# A minibinder against a Streptomyces SH3b domain

A binding site that mixes exposed hydrocarbon with acidic side chains poses two chemical problems at once: its oily surface has to be covered, and any polar group shielded from water along the way needs a partner. The target here, an SH3b domain-containing protein from Streptomyces, presented such a site, built from strands, loops and a little helix. The effects on binding described below, like the structures, came from computation and are not experimental results.

Target sequence: MGKLHRLFGVAAASAVMVGTMGAAPAVAVPEGPVTVQGMCPGDPLDLRARALNETVAIKETYYSSSATLKSVPRGTTMAIYGLHTNKYDNLWIKVQYSDRTNDWCGWVYDGWIETYY

Starting binder, 66 residues: MSEKEKKLKEAAERTMAYAKKKGFPVAGISASQIESYFTNPTDKLGQIFFLAYRQMLKEEKRKKKQ

Predicted structure:
């Protein structure tokens, strides 16, 4: 029973089975914040968001540390699909942005937008 | 009525007036649901109400800076 067998087998097997499954959070992540490119599922709220800052990031989750899916300029309008107050008590808005070729479904911080009907 | 209930009622009345003025579709909100709508609304009508409230506050803050 060599120490090399334990190091290689455990690290490799753990990385493939647990690490890659844990490193693939879409499998382990519940219906939490994660959104992706494409249309938002479900029906919108019949409200729109408008970007207030020069550049507004549409994020993958309702945390500012998450990846940016798309950045849009001031004045860009987006459909609103929902809201979530994260663990830091910051309100995030689930939006769909569409251009002529693509759709993005993601999260914007409430302070970066205005809401209108 | 408690102080908390008075503040919630006032906030609700201001929010409904703002929402109707701006055209937010808030028809059908029951008085019994108002308190939950200020914390974590899960239904569409409650979310629309909460977003109207948040937008009203943003506009009030901008006016104070002017």
């Amino acid at each position: 029973m060599g120490k090399l067998h334990r190091l290689f087998g455990v690290a490799a097997a753990s990385a493939v089975m647990v690490g890659t499954m844990g490193a693939a959070p879409a499998v382990a992540v519940p219906e939490g914040p994660v959104t992706v490119q494409g249309m938002c599922p479900g029906d919108p709220l019949d409200l729109r968001a408008r970007a207030l800052n020069e550049t507004v990031a549409i994020k993958e989750t309702y945390y500012s540390s998450s990846a940016t899916l798309k950045s849009v300029p001031r004045g860009t309008t987006m459909a609103i699909y929902g809201l979530h107050t994260n663990k830091y008590d910051n309100l995030w808005i689930k939006v769909q942005y569409s251009d002529r070729t693509n759709d993005w479904c993601g999260w914007v911080y409430d302070g970066w937008i205005e809401t209108y009907y | 009525m408690s102080e908390k209930e008075k503040k919630l009622k006032e906030a609700a009345e201001r929010t409904m007036a703002y929402a109707k003025k701006k055209g937010f579709p808030v028809a059908g909100i029951s008085a019994s649901q108002i308190e939950s709508y200020f914390t974590n609304p899960t239904d569409k009508l409650g979310q629309i109400f909460f977003l109207a409230y948040r937008q009203m506050l943003k506009e009030e803050k901008r006016k104070k800076k002017q």

The starting binder met the target mainly through its third helix. Binder Lys44, Gln47, Ile48, Phe50 and Leu51 lay across a patch formed by target Leu45, Leu47, Ile80, Leu83 and Leu91. Further along, binder Arg54 and Lys58 formed salt bridges with target Asp110, while binder Gln55 hydrogen-bonded to the backbone of target Thr115. From a loop, binder Phe24 and Pro25 reached target Leu47, Thr115 and Tyr117. Each design was compared with the running best, initially this starting binder.

## The third helix and the leucine patch

The first design, with Pro41Leu, Leu51Ile and Lys58Arg, was predicted to bind far worse. Binder Pro41 had only grazed target Leu83, but Leu51 had rested against target Leu47, Ile80 and Leu83, and Lys58 had bonded to target Asp110 and the Ile113 backbone. The variant could not be placed reliably, so there were no new contacts to read. Isoleucine branches closer to the backbone than leucine and may have fitted less well, though either other mutation could have been responsible.

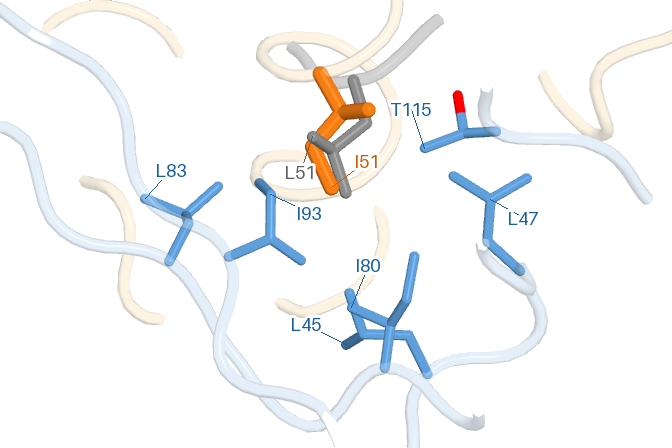
Leu51Ile near target Leu47, Ile80 and Leu83, with the old side chain in gray, the new one in orange and target residues in blue. Each close-up shows one of several predicted models, with close polar atoms joined by dashes; the discussion ignores those that don't recur across predictions.

Ala11Leu, Ile48Leu and Phe50Ala also gave a design predicted to bind much worse, again with no dependable placement. Binder Ala11 had made no lasting target contact, whereas Ile48 had touched target Leu47 and Phe50 had covered target Leu91. Reducing a ring to a methyl group plausibly uncovered that leucine, but this mutation was not tested alone.

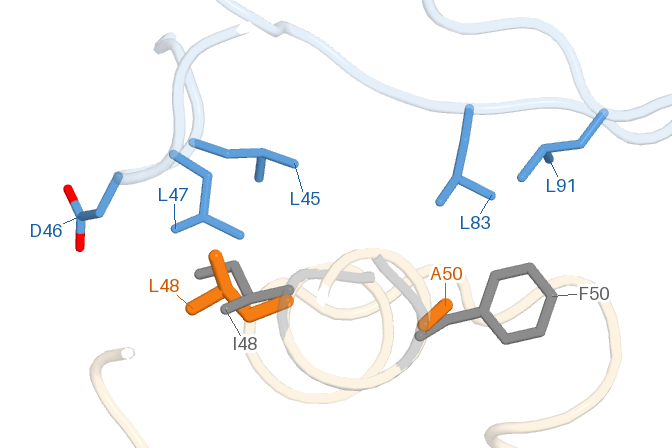
Ile48Leu and Phe50Ala with target Leu45, Leu47, Leu83 and Leu91.

With Phe38Leu, Gln47Met and Phe50Tyr, the binder was predicted to bind better, and this became the running best. Binder Gln47 had touched only target Leu83; methionine also reached target Leu45 and Gly82. A flexible, nonpolar chain probably suited that surface better than an amide. Binder Tyr50 kept a ring on target Leu91, position 38 stayed clear of the target, and binder Phe24 traded target Thr115 for Tyr117. The gain belonged to the three mutations together.

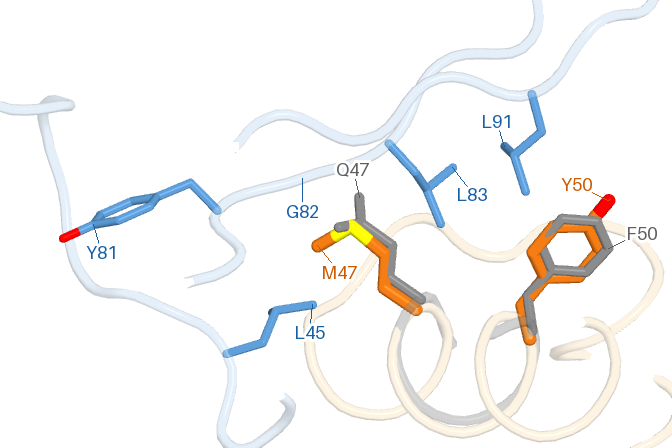
Gln47Met and Phe50Tyr with target Leu45, Gly82, Leu83 and Leu91.

## The loop beside target Tyr117

The design adding Lys4Glu and Phe24Tyr was predicted to bind better still, and both mutations were carried into the running best. Binder position 4 had no persistent target contact as either residue. Binder Tyr24 met target Leu47 and Tyr117 just as phenylalanine had, while binder Ile48 lost touch with target Leu47. These contacts did not explain the improvement.

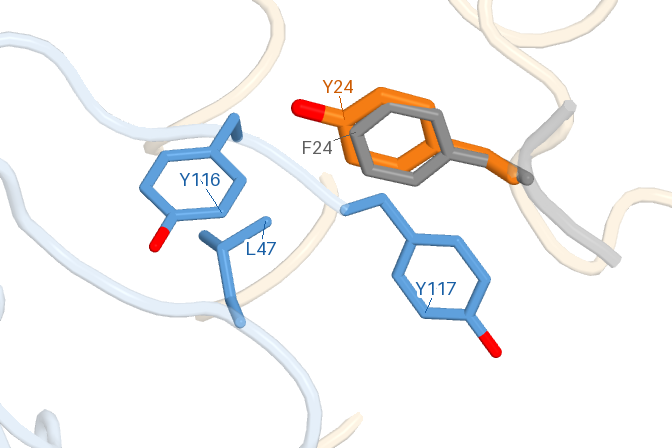
Phe24Tyr beside target Leu47, Tyr116 and Tyr117.

## Polar and nonpolar contacts along the third helix

Tyr50Ala, Gln55Lys and Lys64Glu left the binder predicted to bind far worse, with its position on the target uncertain. Binder Tyr50 had covered target Leu91, and Gln55 had lain against target Glu114 while bonding to the Thr115 backbone; Lys64 had been outside the interface. As with the earlier alanine at position 50, losing the ring was a possible cause, here confounded by losing the amide.

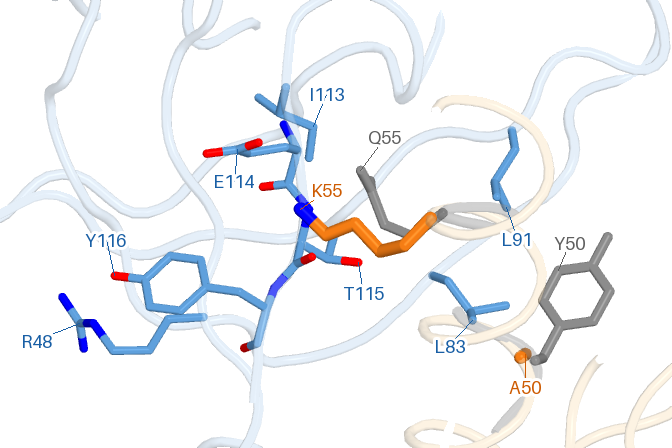
Gln55Lys and Tyr50Ala laid onto the earlier design's pose, with target Leu91, Glu114 and Thr115.

A design carrying Lys44Glu, Leu51Thr and Arg54Asp was predicted to bind much worse and adopted a different pose. Binder Lys44 had contacted target Asp43, Leu45 and the Pro44 backbone. Glutamate kept Leu45 and bonded to the backbone of target Asp46, but sat near that residue's like charge. Binder Thr51 left target Ile80 and Leu83, lying instead against Leu47, Tyr116 and Thr115, to which it hydrogen-bonded. Binder Asp54 retained neither the arginine's salt bridge to target Asp110 nor its contact with Leu91. The new hydrogen bonds apparently could not offset these losses.

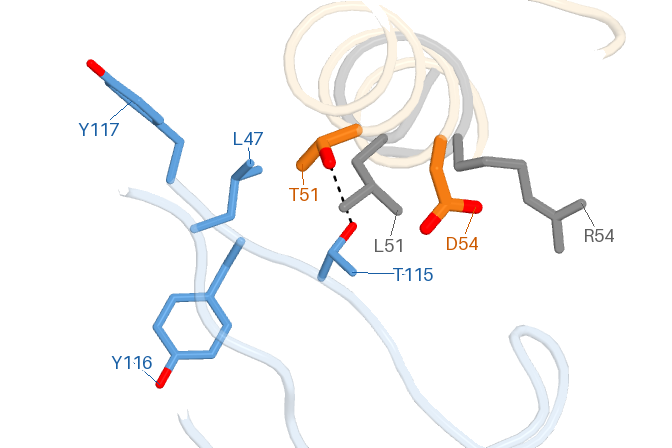
Leu51Thr and Arg54Asp with target Leu47, Thr115 and Tyr116, the old binder laid onto the new pose.

Lys44Pro with Met47Leu was predicted to bind about as well as the running best, which was retained. Proline gave up the lysine's hydrogen bond and only brushed target Leu45. The binder's new Leu47 held target Leu45 and Leu83 but not Gly82, and binder Ile48 moved from target Leu45 to Asp46 and Leu47. The lysine's contacts therefore seemed dispensable in this setting, and leucine an adequate substitute for methionine.

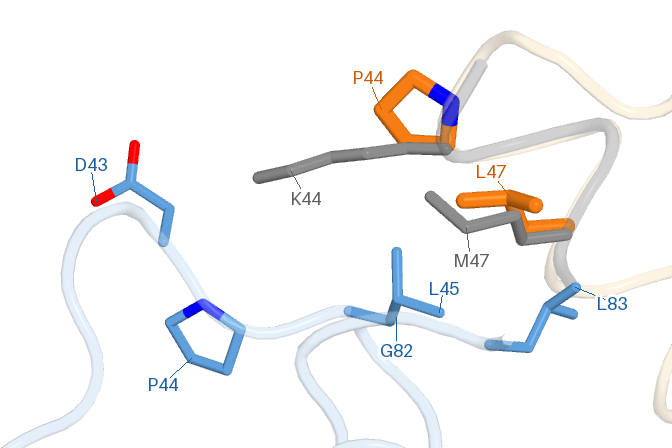
Met47Leu and Lys44Pro with target Asp43, Pro44, Leu45, Gly82 and Leu83.

For Leu51Ala with Gln55Leu, the design was predicted to bind far worse, and no trustworthy arrangement emerged. Alanine was probably too short to span target Leu47, Ile80 and Leu83 as binder Leu51 had. A leucine side chain at position 55 could not reproduce the hydrogen bond to target Thr115. Either loss might have sufficed.

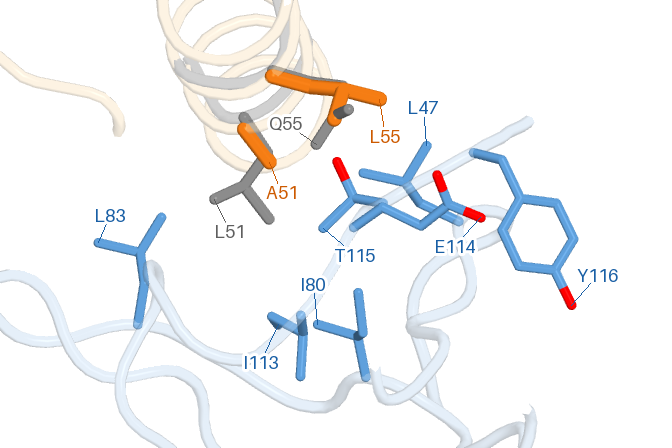
Leu51Ala and Gln55Leu laid onto the earlier design's pose, with target Leu47, Ile80, Leu83 and Thr115.

The pairing of Lys44Asn and Leu51His was likewise predicted to bind much worse and could not be positioned with confidence. Binder Lys44 had sat by target Asp43 and Leu45, but the proline design suggested some tolerance there. Suspicion thus fell more on binder His51, a flat, polar ring replacing a leucine that had been surrounded by target hydrocarbon.

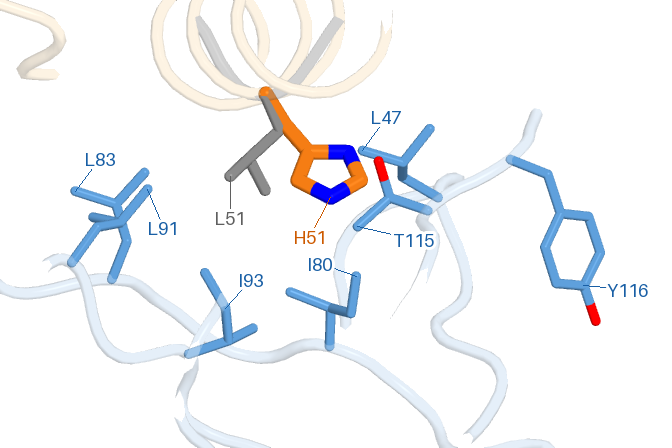
Leu51His laid onto the earlier design's pose, with target Leu47, Ile80 and Leu83.

## The loop and the second helix

Tyr24Phe, Ser30Thr and Ile34Arg produced a design predicted to bind worse. Binder Phe24 kept target Leu47 but lost Tyr117, and binder Ile48 regained target Leu47. Positions 30 and 34 made no sustained target contact before or after. The result was consistent with a preference for tyrosine at 24, although phenylalanine had reached target Tyr117 earlier, and Arg34 could have disturbed the binder's own fold.

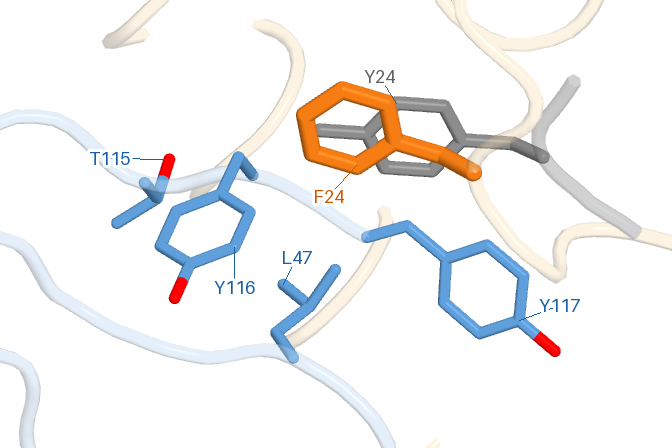
Tyr24Phe beside target Leu47 and Tyr117.

## Around target Asp110 and Tyr117

Lys44Asp, Leu51Phe and Arg54Asp together were predicted to bind far worse, and the pose shifted. Binder Phe51 kept the leucine's partners and added target Leu45, Ile93 and Thr115. However, binder Asp54 faced target Asp110 with a like charge where there had been a salt bridge, and binder Asp44 kept only target Leu45. Binder Tyr24, Ile48 and Gln55 lost target Tyr117, Leu45 and Glu114, respectively. Repulsion, or a bulky ring displacing the helix, could have outweighed the wider nonpolar contact.

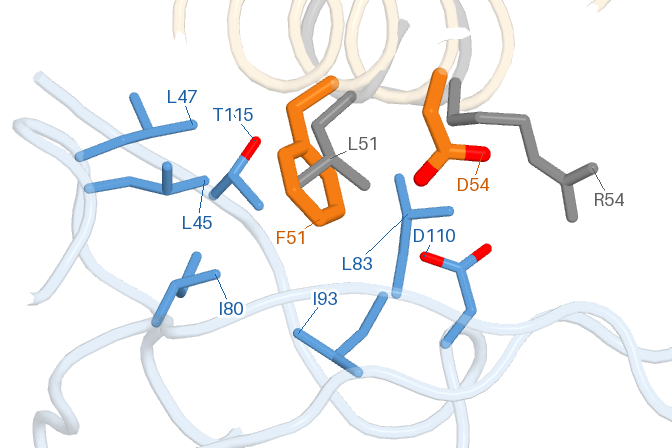
Leu51Phe and Arg54Asp with target Leu45, Leu47, Ile80, Leu83, Ile93, Asp110 and Thr115.

The design with Lys44Arg, Arg54Lys and Lys58Phe was predicted to bind much worse. Binder Arg44 stayed on target Leu45 and bonded to the backbones of target Asp43 and Pro44. Binder Lys54 still touched target Leu91 but, despite its positive charge, no longer paired with Asp110. Binder Phe58 met target Leu52, giving up the lysine's salt bridge and its backbone bonds to target Asp110 and Ile113. Binder Gln55 gained contact with target Thr115, but leaving Asp110 without either salt bridge was the likelier influence.

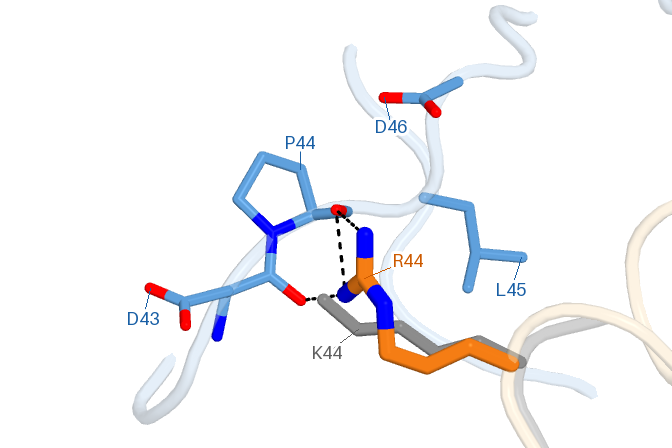
Lys44Arg beside target Asp43, Pro44, Leu45 and Asp46.

With Lys21Arg and Tyr24Trp, the binder was predicted to bind worse. Binder position 21 remained out of steady contact. Tryptophan kept the tyrosine's partners, target Leu47 and Tyr117, and added Tyr116, while binder Ile48 recovered target Leu47. The contacts did not account for the decline; touching more of the target brought no predicted benefit.

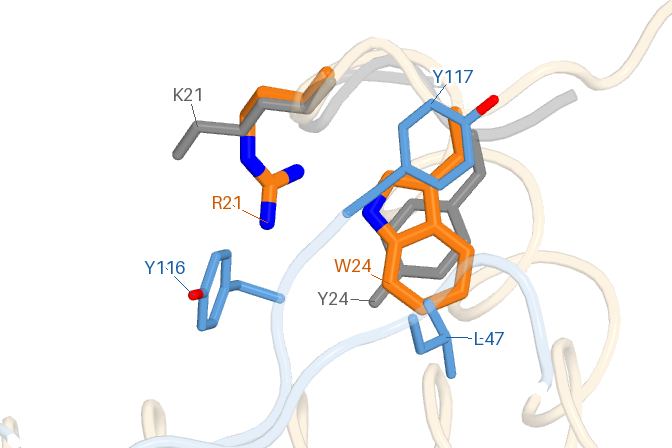
Tyr24Trp and Lys21Arg with target Leu47, Tyr116 and Tyr117.

Gly23Val, Pro25Ile and Arg54Met gave a design predicted to bind far worse, in a shifted pose. Binder Val23 skimmed target Tyr117 as glycine had, and Ile25 took over the proline's contact there. Binder Met54 preserved the contact with target Leu91 but had no charge to offer Asp110. Binder Lys44 and Met47 lost target Asp43 and Gly82, respectively. The missing salt bridge was a plausible cause, though replacing glycine and proline could also have strained the loop.

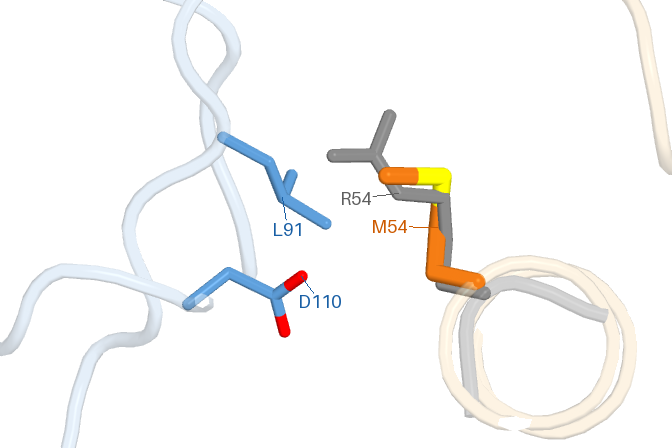
Arg54Met with target Leu91 and Asp110.

## The middle of the third helix

A design combining Tyr50Phe, Leu51Gln and Arg54Asn was predicted to bind much worse and had no reliable placement. Phenylalanine at 50 had already covered target Leu91 in the starting binder, making it the weaker suspect. Binder Gln51 brought an amide to a position that had faced hydrocarbon, and Asn54 was short and uncharged where arginine had reached target Asp110.

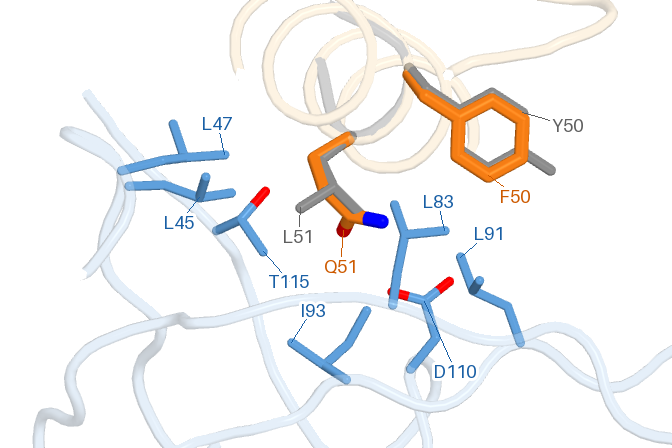
Leu51Gln and Tyr50Phe laid onto the earlier design's pose, with target Leu47, Leu83, Leu91 and Asp110.

Lys44Tyr with Leu51Gln was also predicted to bind far worse, its pose again unresolved. Binder Arg54 was intact this time, which strengthened the inference that glutamine was a poor match for target Leu47, Ile80 and Leu83. A clash from binder Tyr44, replacing the lysine beside target Asp43 and Leu45, could not be excluded.

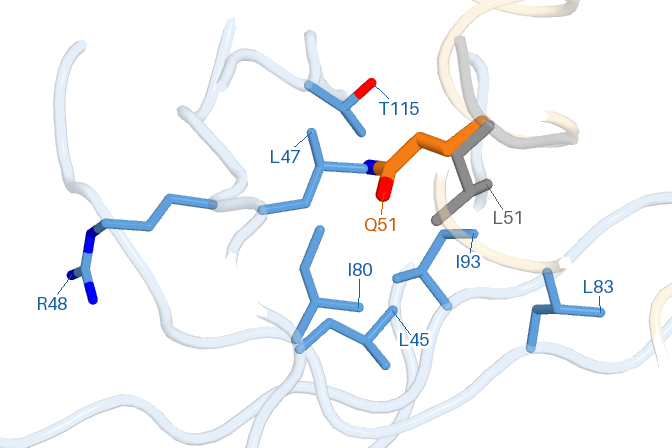
Leu51Gln laid onto the earlier design's pose, with target Leu47, Ile80 and Leu83.

## What the target wants

The best design overall was the fourth, carrying Lys4Glu, Phe24Tyr, Phe38Leu, Gln47Met and Phe50Tyr. It was predicted to bind far better than the starting binder, with a confidently modelled interface.

Final binder: MSEEEKKLKEAAERTMAYAKKKGYPVAGISASQIESYLTNPTDKLGMIFYLAYRQMLKEEKRKKKQ

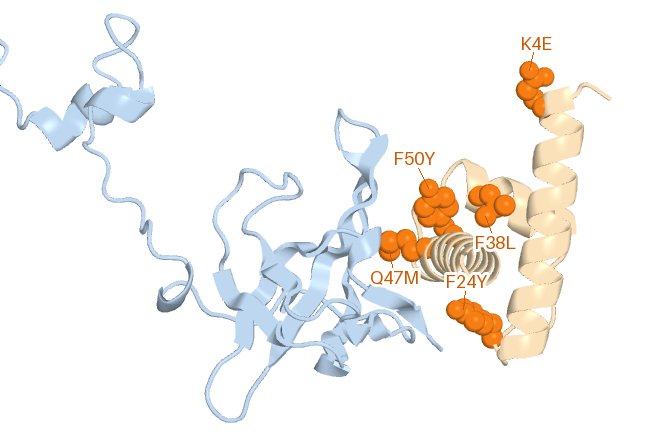
The final complex, with the target in pale blue, the binder in pale orange and side chains that differ from the start as orange spheres.

The predictions favored a nonpolar helical face over the target's leucines: binder Leu51 against target Leu47, Ile80 and Leu83, methionine or leucine at binder position 47, Ile48 alongside, and an aromatic ring at 50 over target Leu91. Beyond that patch, they favored binder Arg54 and Lys58 paired with target Asp110, and binder Gln55 bonded to the target's Thr115 backbone. In the binder's loop, Tyr24 was preferred, lying with Pro25 against target Tyr117. Binder position 44 showed some latitude.

Every design that replaced binder Leu51 or Arg54 was predicted to bind far worse, although each carried other mutations too. With that caveat, the predictions argued against smaller, polar or differently shaped residues at 51, alanine at 50, loss of the hydrogen-bonding amide at 55, and acidic or uncharged side chains facing target Asp110.